Client: A glutamine sits midway along a helix in the site on my target, a ferritin/DPS domain-containing protein from Secundilactobacillus collinoides. What does the surface around it want from a binder?

The target sequence: MSKSKQEVVGMLQAYVTAVTANAINHQFQAQVFGNQGFRKLQKKYDRHATEELDFVTKAIDRMLDLGGDVKQEAAPEQPVITDFLTYLKADADKQTAGMQVLEQQVNHDNFDVTTYDLLKDYYIDEDEDLNWDLQTLDLIDQIGIQNYLTKQL

The starting minibinder, 70 residues long: GEKLSKEELLARLKELKKQAEATDDVAEAKRIEDEVYRLLKANPFFLTAAYITSAMDVLIRANRVIKTNG

Predicted structure:
């Protein structure tokens, strides 16, 4: 049996809180990289943040449809990392762990079909972003960070 | 099987993080990951942002051991 509506609302609230914080951090990172002149990196992380906030919007709508309340909870401070390579490694590690957690939680034992589909779509989006991180790290290994950053202007 | 309070769950994850920080052994790191997965599956009702963050911290540490030494 799926979890109760209130249990599902609580679980969605956790993701709303965590993903909102991640989205805002991505917006901060986008501005930092844009200030450094790397407009392609700015666009990449602004788009990622937009996708995360779109998920948050959908998750809130689902919480309300289930009859739940929504909270704006405090989240721990996240670092802003000015060195792109250092940031990319940290973000890849974080996204890998986040997907590992999500994979253990997103199943039909926990969620009705509608909620499952929402979380599955989020998982797919995050998988694409992780693949980009890993491919970018591999590319930097091949051509060097300076050559890579020249292409990000 | 043991039921865990929200606080007991977070304490367990904090202990697993210390274990992951203390080891370079791939087999131990994989055991730690399996324990995190077991805790996540067994305790879905207590999902919070703090719980997600704590589980992620353990996995990040264990993944680094596996990547570096595996």
């Amino acid at each position: 049996m799926s979890k109760s509506k209130q249990e599902v609302v609580g679980m969605l609230q956790a993701y709303v809180t965590a993903v909102t914080a991640n989205a805002i951090n991505h917006q901060f990172q986008a501005q930092v990289f844009g200030n450094q002149g790397f407009r392609k990196l700015q666009k990449k992380y602004d788009r990622h943040a937009t996708e995360e906030l779109d998920f948050v919007t959908k998750a809130i709508d689902r919480m309300l449809d289930l009859g739940g309340d929504v909270k704006q909870e405090a989240a721990p401070e996240q670092p802003v990392i000015t060195d792109f390579l250092t940031y990319l490694k940290a973000d890849a590690d974080k996204q890998t762990a986040g997907m590992q957690v999500l994979e253990q939680q997103v199943n039909h034992d926990n969620f009705d079909v509608t909620t499952y589909d929402l979380l599955k779509d989020y998982y797919i989006d995050e998988d694409e972003d992780l693949n980009w991180d890993l491919q970018t790290l591999d590319l930097i290994d091949q051509i060097g960070i300076q050559n890579y950053l020249t292409k990000q202007l | 099987g043991e039921k865990l309070s929200k606080e007991e769950l977070l304490a367990r994850l904090k202990e697993l993080k210390k274990q992951a920080e203390a080891t370079d052994d791939v087999a131990e790191a994989k055991r730690i990951e399996d324990e995190v997965y077991r805790l996540l599956k067994a305790n879905p009702f207590f999902l919070t942002a703090a719980y997600i963050t704590s589980a992620m911290d353990v996995l990040i540490r264990a993944n680094r051991v596996i990547k570096t030494n595996g």

Consultant: That is target Gln100, which starts out hydrogen bonded to Tyr37 on binder helix 2 and Asn63 on binder helix 3. All the structures and outcomes here are a prediction model's plausible guesses, not measurements. Each step changes the reference, meaning the best binder so far.

Client: What about glutamine in place of Leu40 and valine in place of Ile52?

Consultant: The calculation strongly disfavors that. Leu40, on helix 2, rests against target Val101 and Gln104, and glutamine keeps both contacts while hydrogen bonding to the Val101 backbone. On helix 3, the shorter valine loses isoleucine's fit against target Ala14 and Tyr15. Either change could cost hydrophobic contact.

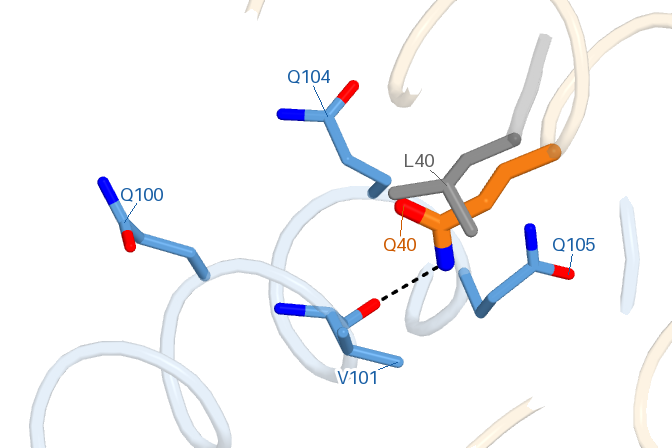
Glutamine in place of Leu40 near target Val101 and Gln104, with the old side chain gray, the new one orange and target residues blue. Only one of the repeated predictions is pictured each time, with dashes for its possible hydrogen bonds; a bond that most other predictions lack is treated as absent in the text.

Client: And tryptophan in place of Phe45, with lysine in place of Leu47?

Consultant: That pair is disfavored. Both sit in the loop between helices 2 and 3. Tryptophan keeps target Glu7 but loses Lys3, while lysine gives up target Met11 and only grazes Gly10. A charge probably suits methionine poorly, and a new hydrogen bond from binder Glu33 to target Gln100 does not compensate.

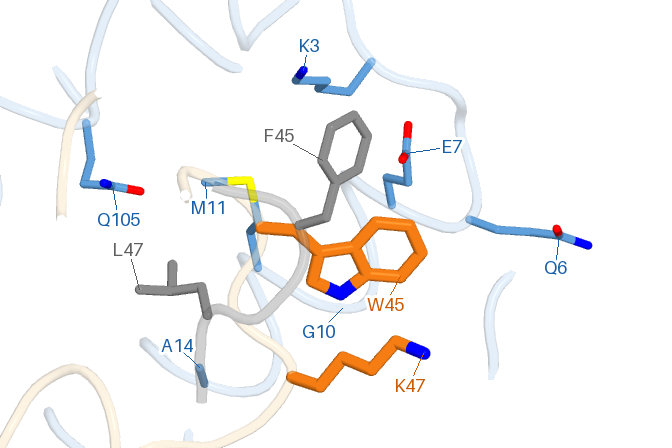
Tryptophan in place of Phe45 and lysine in place of Leu47, near target Glu7 and Met11.

Client: Arginine in place of Leu40 and aspartate in place of Asn63?

Consultant: Heavily disfavored, with no reliable placement of the binder. Leucine covers target Val101 and asparagine bonds to target Gln100, so charge at either spot may be the trouble.

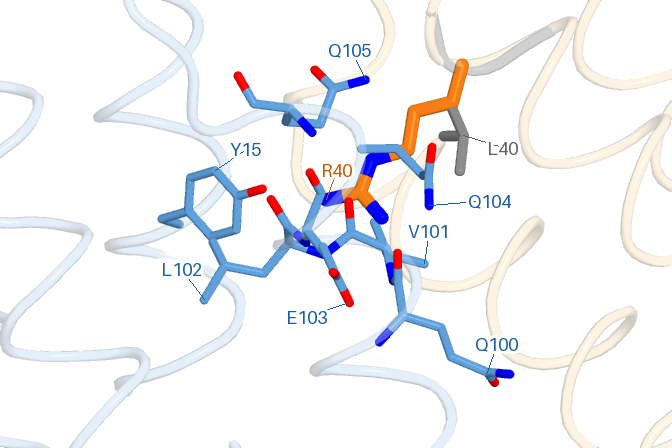
Arginine in place of Leu40, overlaid on the reference pose near target Val101 and Gln104.

Client: How about asparagine in place of Ser5 and phenylalanine in place of Tyr37?

Consultant: The calculation is about indifferent, so the reference stays. Binder position 5 has no lasting target contact either way. Phenylalanine loses the hydrogen bond but lies against target Gln100 and Gln104, suggesting that the hydroxyl is dispensable.

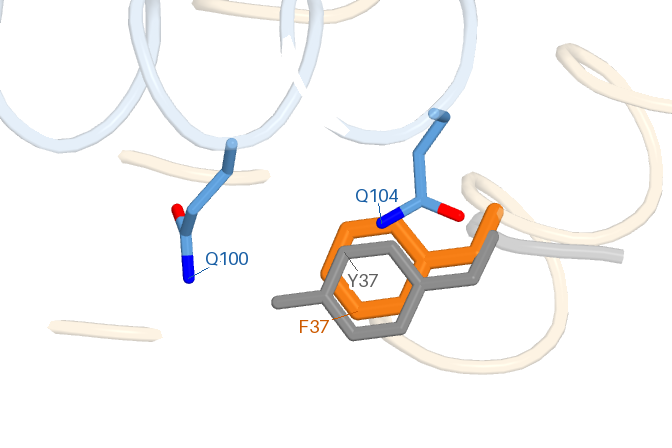
Phenylalanine in place of Tyr37, beside target Gln100 and Gln104.

Client: Histidine in place of Tyr37, plus lysine in place of Leu40?

Consultant: This is strongly disfavored, and the binding arrangement becomes uncertain. The original pair covers target Val101 and Gln104, and more polar replacements plausibly undo that packing.

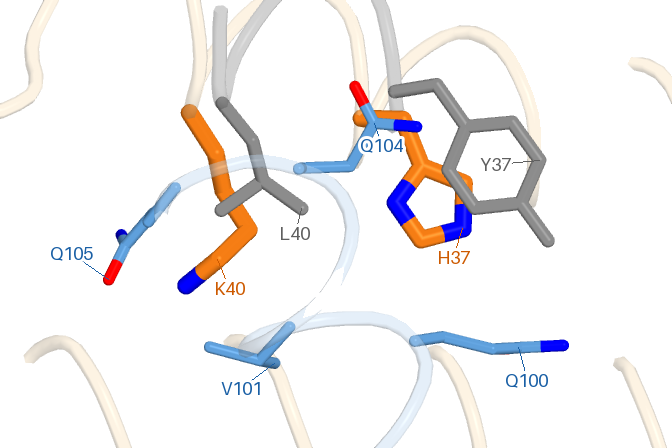
Histidine in place of Tyr37 and lysine in place of Leu40, near target Gln100, Val101 and Gln104.

Client: What of arginine in place of Ala55 and asparagine in place of Leu59?

Consultant: The calculation disfavors them by a wide margin and finds no convincing pose. On helix 3, Ala55 just brushes target Val101, while Leu59 meets target Ala97 and Gln100. Arginine may crowd that space, or asparagine may cover it poorly.

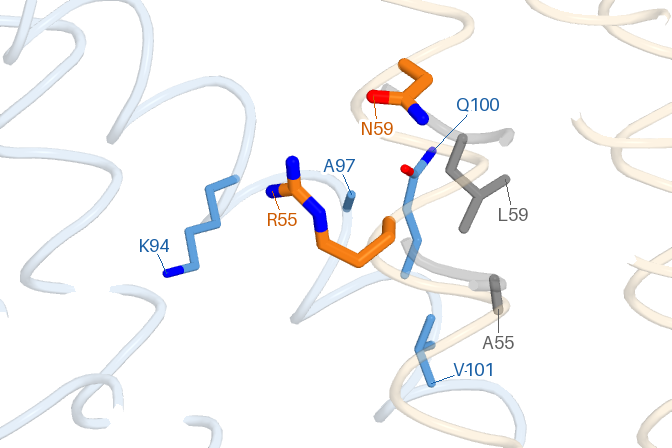
Arginine in place of Ala55 and asparagine in place of Leu59, overlaid on the reference pose near target Ala97 and Val101.

Client: Phenylalanine in place of Tyr37 again, now with glutamate in place of Met56?

Consultant: That is favored by the calculation, and both changes enter the reference. Phe37 sits as before. Glu56, on helix 3, keeps methionine's contacts with target Ala97 and Gly98 but not Lys94, and binder Leu59 loses target Gln100. The earlier neutral step with phenylalanine points toward glutamate as the cause. Its charge may suit the nearby lysine, though no salt bridge appears here.

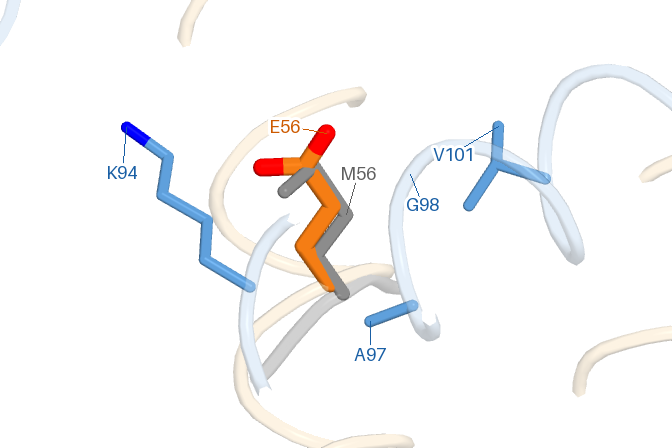
Glutamate in place of Met56, near target Lys94, Ala97 and Gly98.

Client: Histidine in place of Asn43 and leucine in place of Ala49?

Consultant: Neither favored nor disfavored, so neither is kept. In the loop, histidine skims target Gln105 where asparagine has no steady partner. On helix 3, leucine keeps target Ala18 and exchanges Thr17 for Ala75 and Pro76, apparently an even trade.

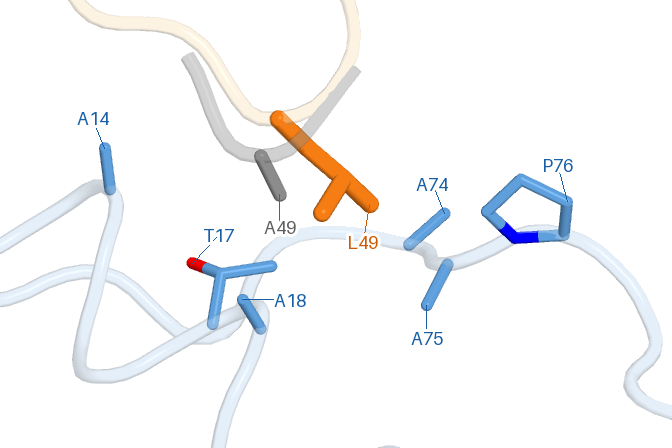
Leucine in place of Ala49, near target Ala18, Ala75 and Pro76.

Client: What about leucine in place of both Thr53 and Asn63?

Consultant: It is strongly disfavored. Binder position 53 touches target Pro76 either way. Leu63 reaches target Asp93 and Thr96 but cannot hydrogen bond to Gln100. That loss may outweigh the new salt bridges from binder Glu56 and Lys67 to target Lys94 and Asp93, respectively.

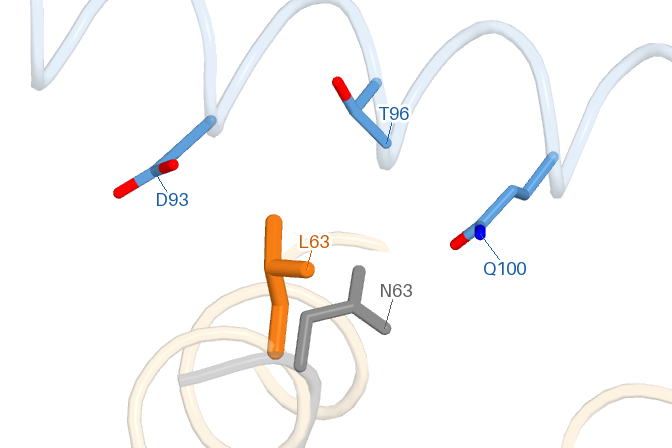
Leucine in place of Asn63, near target Asp93, Thr96 and Gln100.

Client: Serine in place of Lys41, with phenylalanine in place of Asn63?

Consultant: The calculation sharply disfavors this. On helix 2, serine scarcely reaches target Gln104, which lysine leans on. Phenylalanine forfeits the bond to target Gln100 and only grazes Asp93. Binder Phe45 regains target Lys3, but the losses seem to matter more.

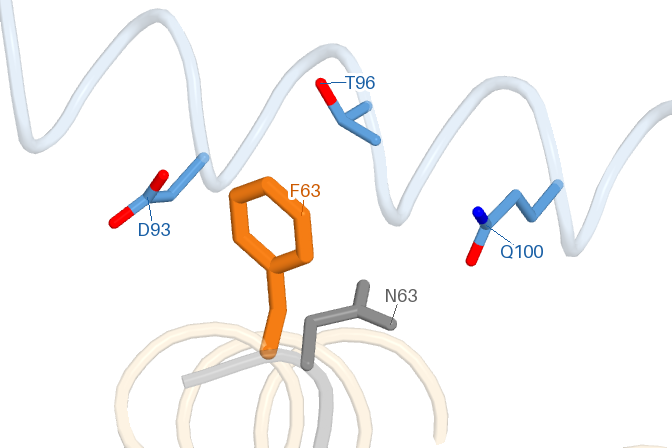
Phenylalanine in place of Asn63, near target Asp93 and Gln100.

Client: Methionine in place of Phe37 and phenylalanine in place of Leu47?

Consultant: Disfavored, and the contacts do not clearly say why. Methionine keeps target Gln100 and Gln104, while Phe47 adds target Ala14 and Tyr15 to Met11 and Gln105. Binder Leu59 regains target Gln100 as binder Lys41 loses Gln104. Touching more residues need not improve predicted binding.

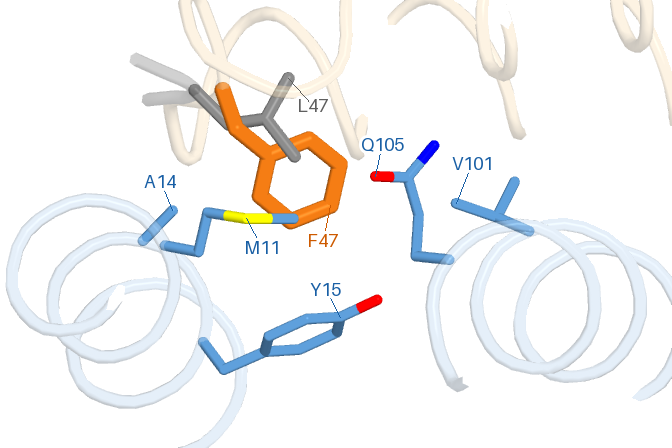
Phenylalanine in place of Leu47, near target Met11, Ala14 and Tyr15.

Client: How do histidine in place of Ala55 and aspartate in place of Asn63 fare?

Consultant: They are heavily disfavored, leaving no trustworthy pose. Histidine may be too bulky beside target Val101. Aspartate has asparagine's shape, but it is charged and cannot donate a hydrogen bond to target Gln100.

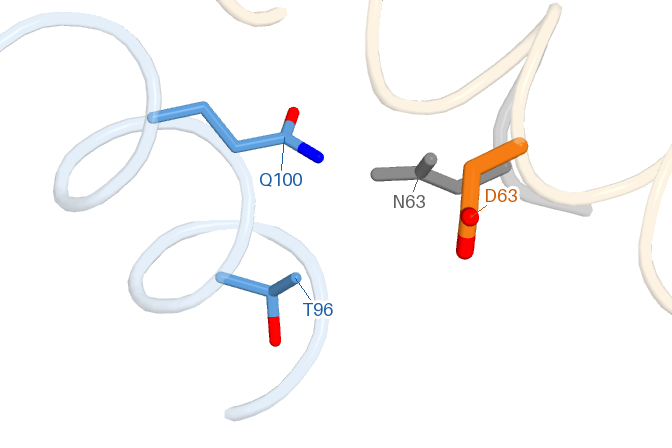
Aspartate in place of Asn63, near target Thr96 and Gln100.

Client: Tryptophan in place of Phe37 and glutamine in place of Arg64?

Consultant: The calculation strongly disfavors the pair. Tryptophan retains target Gln100 and Gln104, but binder Leu40 loses Gln104, perhaps displaced by the larger ring. On helix 3, arginine's salt bridge to target Asp93 becomes a hydrogen bond without the charge pairing. Either could be responsible.

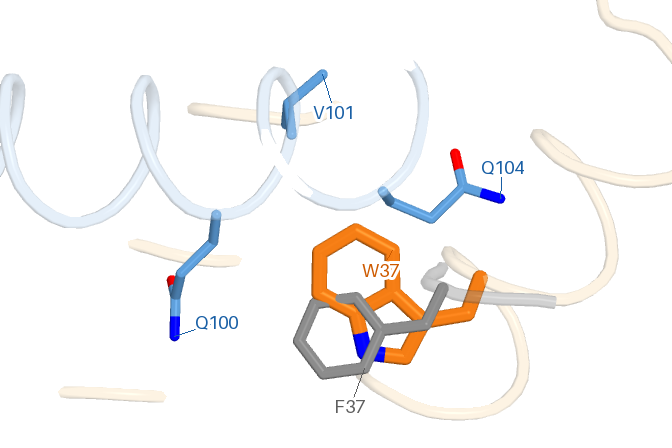
Tryptophan in place of Phe37, beside target Gln100 and Gln104.

Client: And tyrosine in place of Ile60, with serine in place of Asn63?

Consultant: Disfavored by a large margin, with no dependable placement. Ile60, on helix 3, fits against target Asp93 and Lys94, where a ring may be too big. Serine may be too short to reach target Gln100.

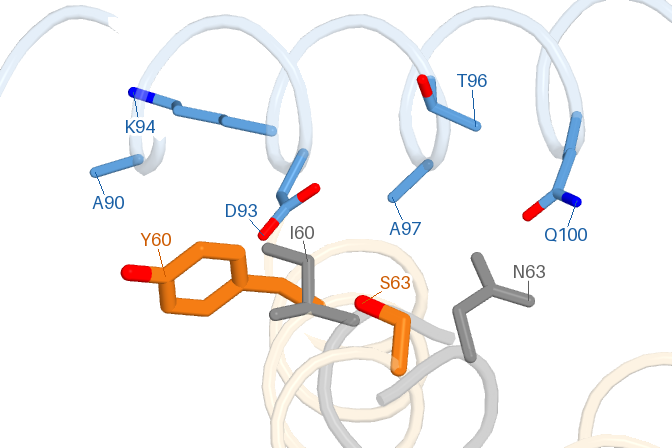
Tyrosine in place of Ile60 and serine in place of Asn63, near target Asp93, Lys94 and Gln100.

Client: Glutamate in place of Lys41 and serine in place of Thr53?

Consultant: That step is disfavored. Lysine's contact with target Gln104 and threonine's with target Pro76 both dwindle to a light touch, so the shorter side chains probably leave those spots less covered.

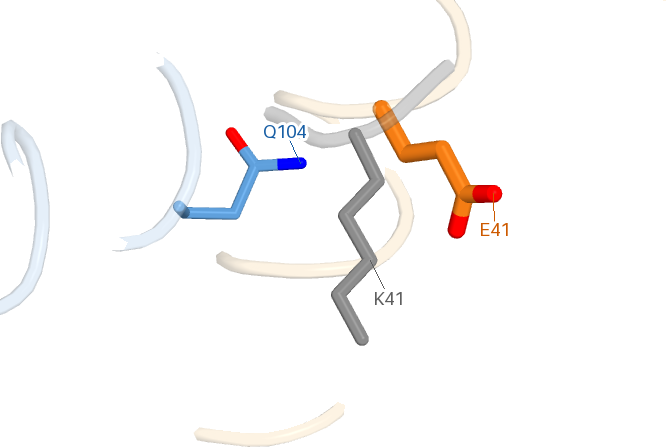
Glutamate in place of Lys41, beside target Gln104.

Client: Histidine in place of Leu59 and tryptophan in place of Ile60?

Consultant: The calculation greatly disfavors them and cannot settle on a pose. The original aliphatic pair lies along target Asp93, Lys94 and Ala97, and rigid rings might hold the helices apart.

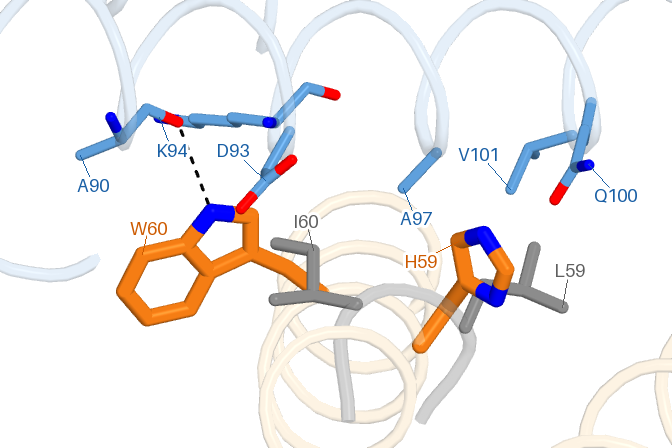
Histidine in place of Leu59 and tryptophan in place of Ile60, near target Asp93, Lys94 and Ala97.

Client: What about glutamate in place of Phe37 and aspartate in place of Phe45?

Consultant: Those are disfavored. Glutamate keeps target Gln104 but loses Gln100, which binder Leu59 picks up. Aspartate trades the ring's contacts with target Glu7 and Asn110 for a salt bridge to target Lys3, yet sits close to the negative Glu7. Repulsion and lost packing may outweigh that gain.

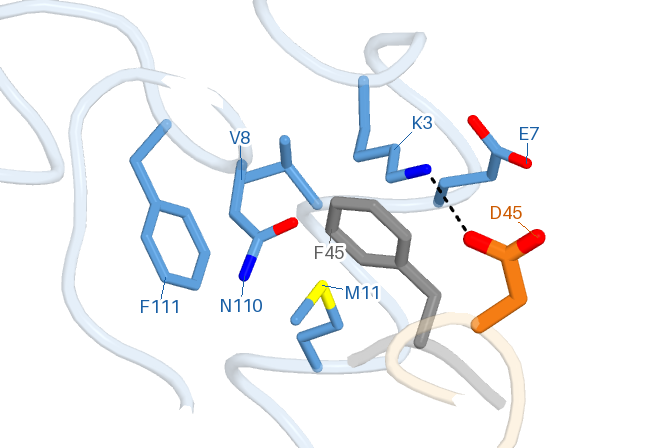
Aspartate in place of Phe45, near target Lys3, Glu7 and Asn110.

Client: Methionine in place of Leu40 and asparagine in place of Phe46?

Consultant: The calculation favors this, making it the new reference. Methionine covers target Val101 and Gln104 as leucine does, and binder loop position 46 has no stable contact before or after. Elsewhere, the binder's Pro44 backbone bonds to target Gln105, its Ala49 meets target Ala14, and its Glu56 forms a salt bridge with target Lys94, though its Lys41 leaves Gln104. Either change might let the binder settle differently.

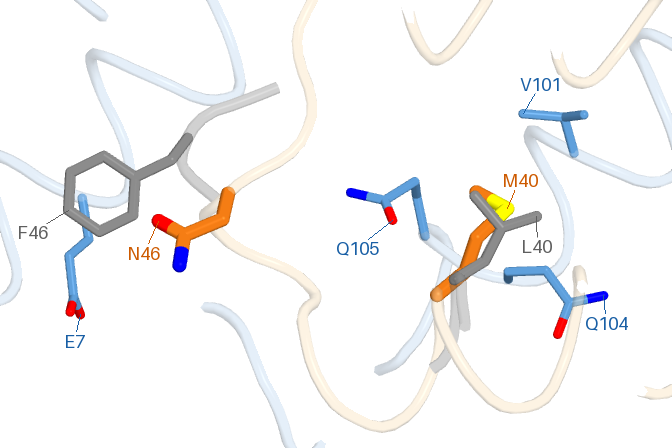
Methionine in place of Leu40 and asparagine in place of Phe46, with target Val101, Gln104 and Gln105.

Client: And leucine in place of Met40, with serine in place of Ala49?

Consultant: That is disfavored. Leucine keeps methionine's partners, while serine holds target Thr17 and swaps Ala14 for Ala18. Binder Lys41 and Ile60 regain target Gln104 and Ala97, but the binder's Pro44 hydrogen bond and Glu56 salt bridge vanish. This hints that methionine matters, although serine could also be the cause.

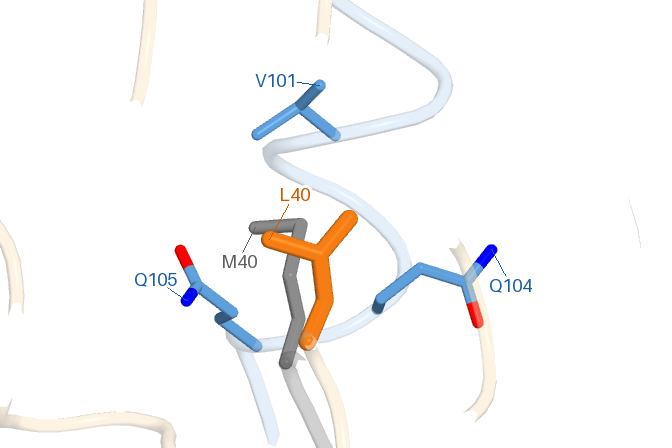
Leucine in place of Met40, near target Val101, Gln104 and Gln105.

Client: Which design comes out best overall?

Consultant: The one carrying Phe37, Met40, Asn46 and Glu56. The calculation strongly favors it over the start, and its interface is predicted with confidence.

Its sequence: GEKLSKEELLARLKELKKQAEATDDVAEAKRIEDEVFRLMKANPFNLTAAYITSAEDVLIRANRVIKTNG

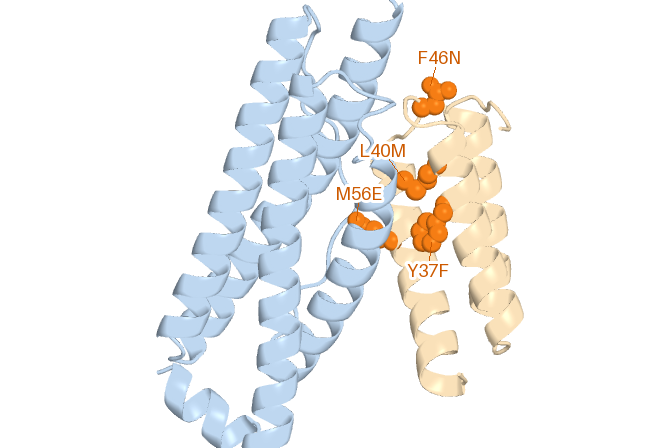
The whole final complex, with the target pale blue, the binder pale orange and side chains that differ from the start as orange spheres.

Client: So what does this target want?

Consultant: On binder helix 3, the predictions favor Asn63 hydrogen bonding to target Gln100. Every step replacing it is strongly disfavored, though each includes another change. They also favor aliphatic Leu59 and Ile60 along the same target helix, a small residue at 55, and Ala49 and Ile52 against target Ala14. Binder Glu56 and Arg64 supply opposite charges for target Lys94 and Asp93.

On helix 2, they favor phenylalanine or tyrosine at 37 over target Gln100 and Gln104, and a nonpolar chain at 40 over target Val101, with methionine in the best design. In the loop, they favor hydrophobic Phe45 by target Glu7, Asn110 and Phe111, with binder Leu47 and the Pro44 backbone at target Gln105.

With the caution that all changes come in pairs, the predictions argue against polar or charged residues at binder positions 40 and 47, bulk at 55, rings at 59 and 60, and giving up packing or the Asn63 hydrogen bond for an extra salt bridge.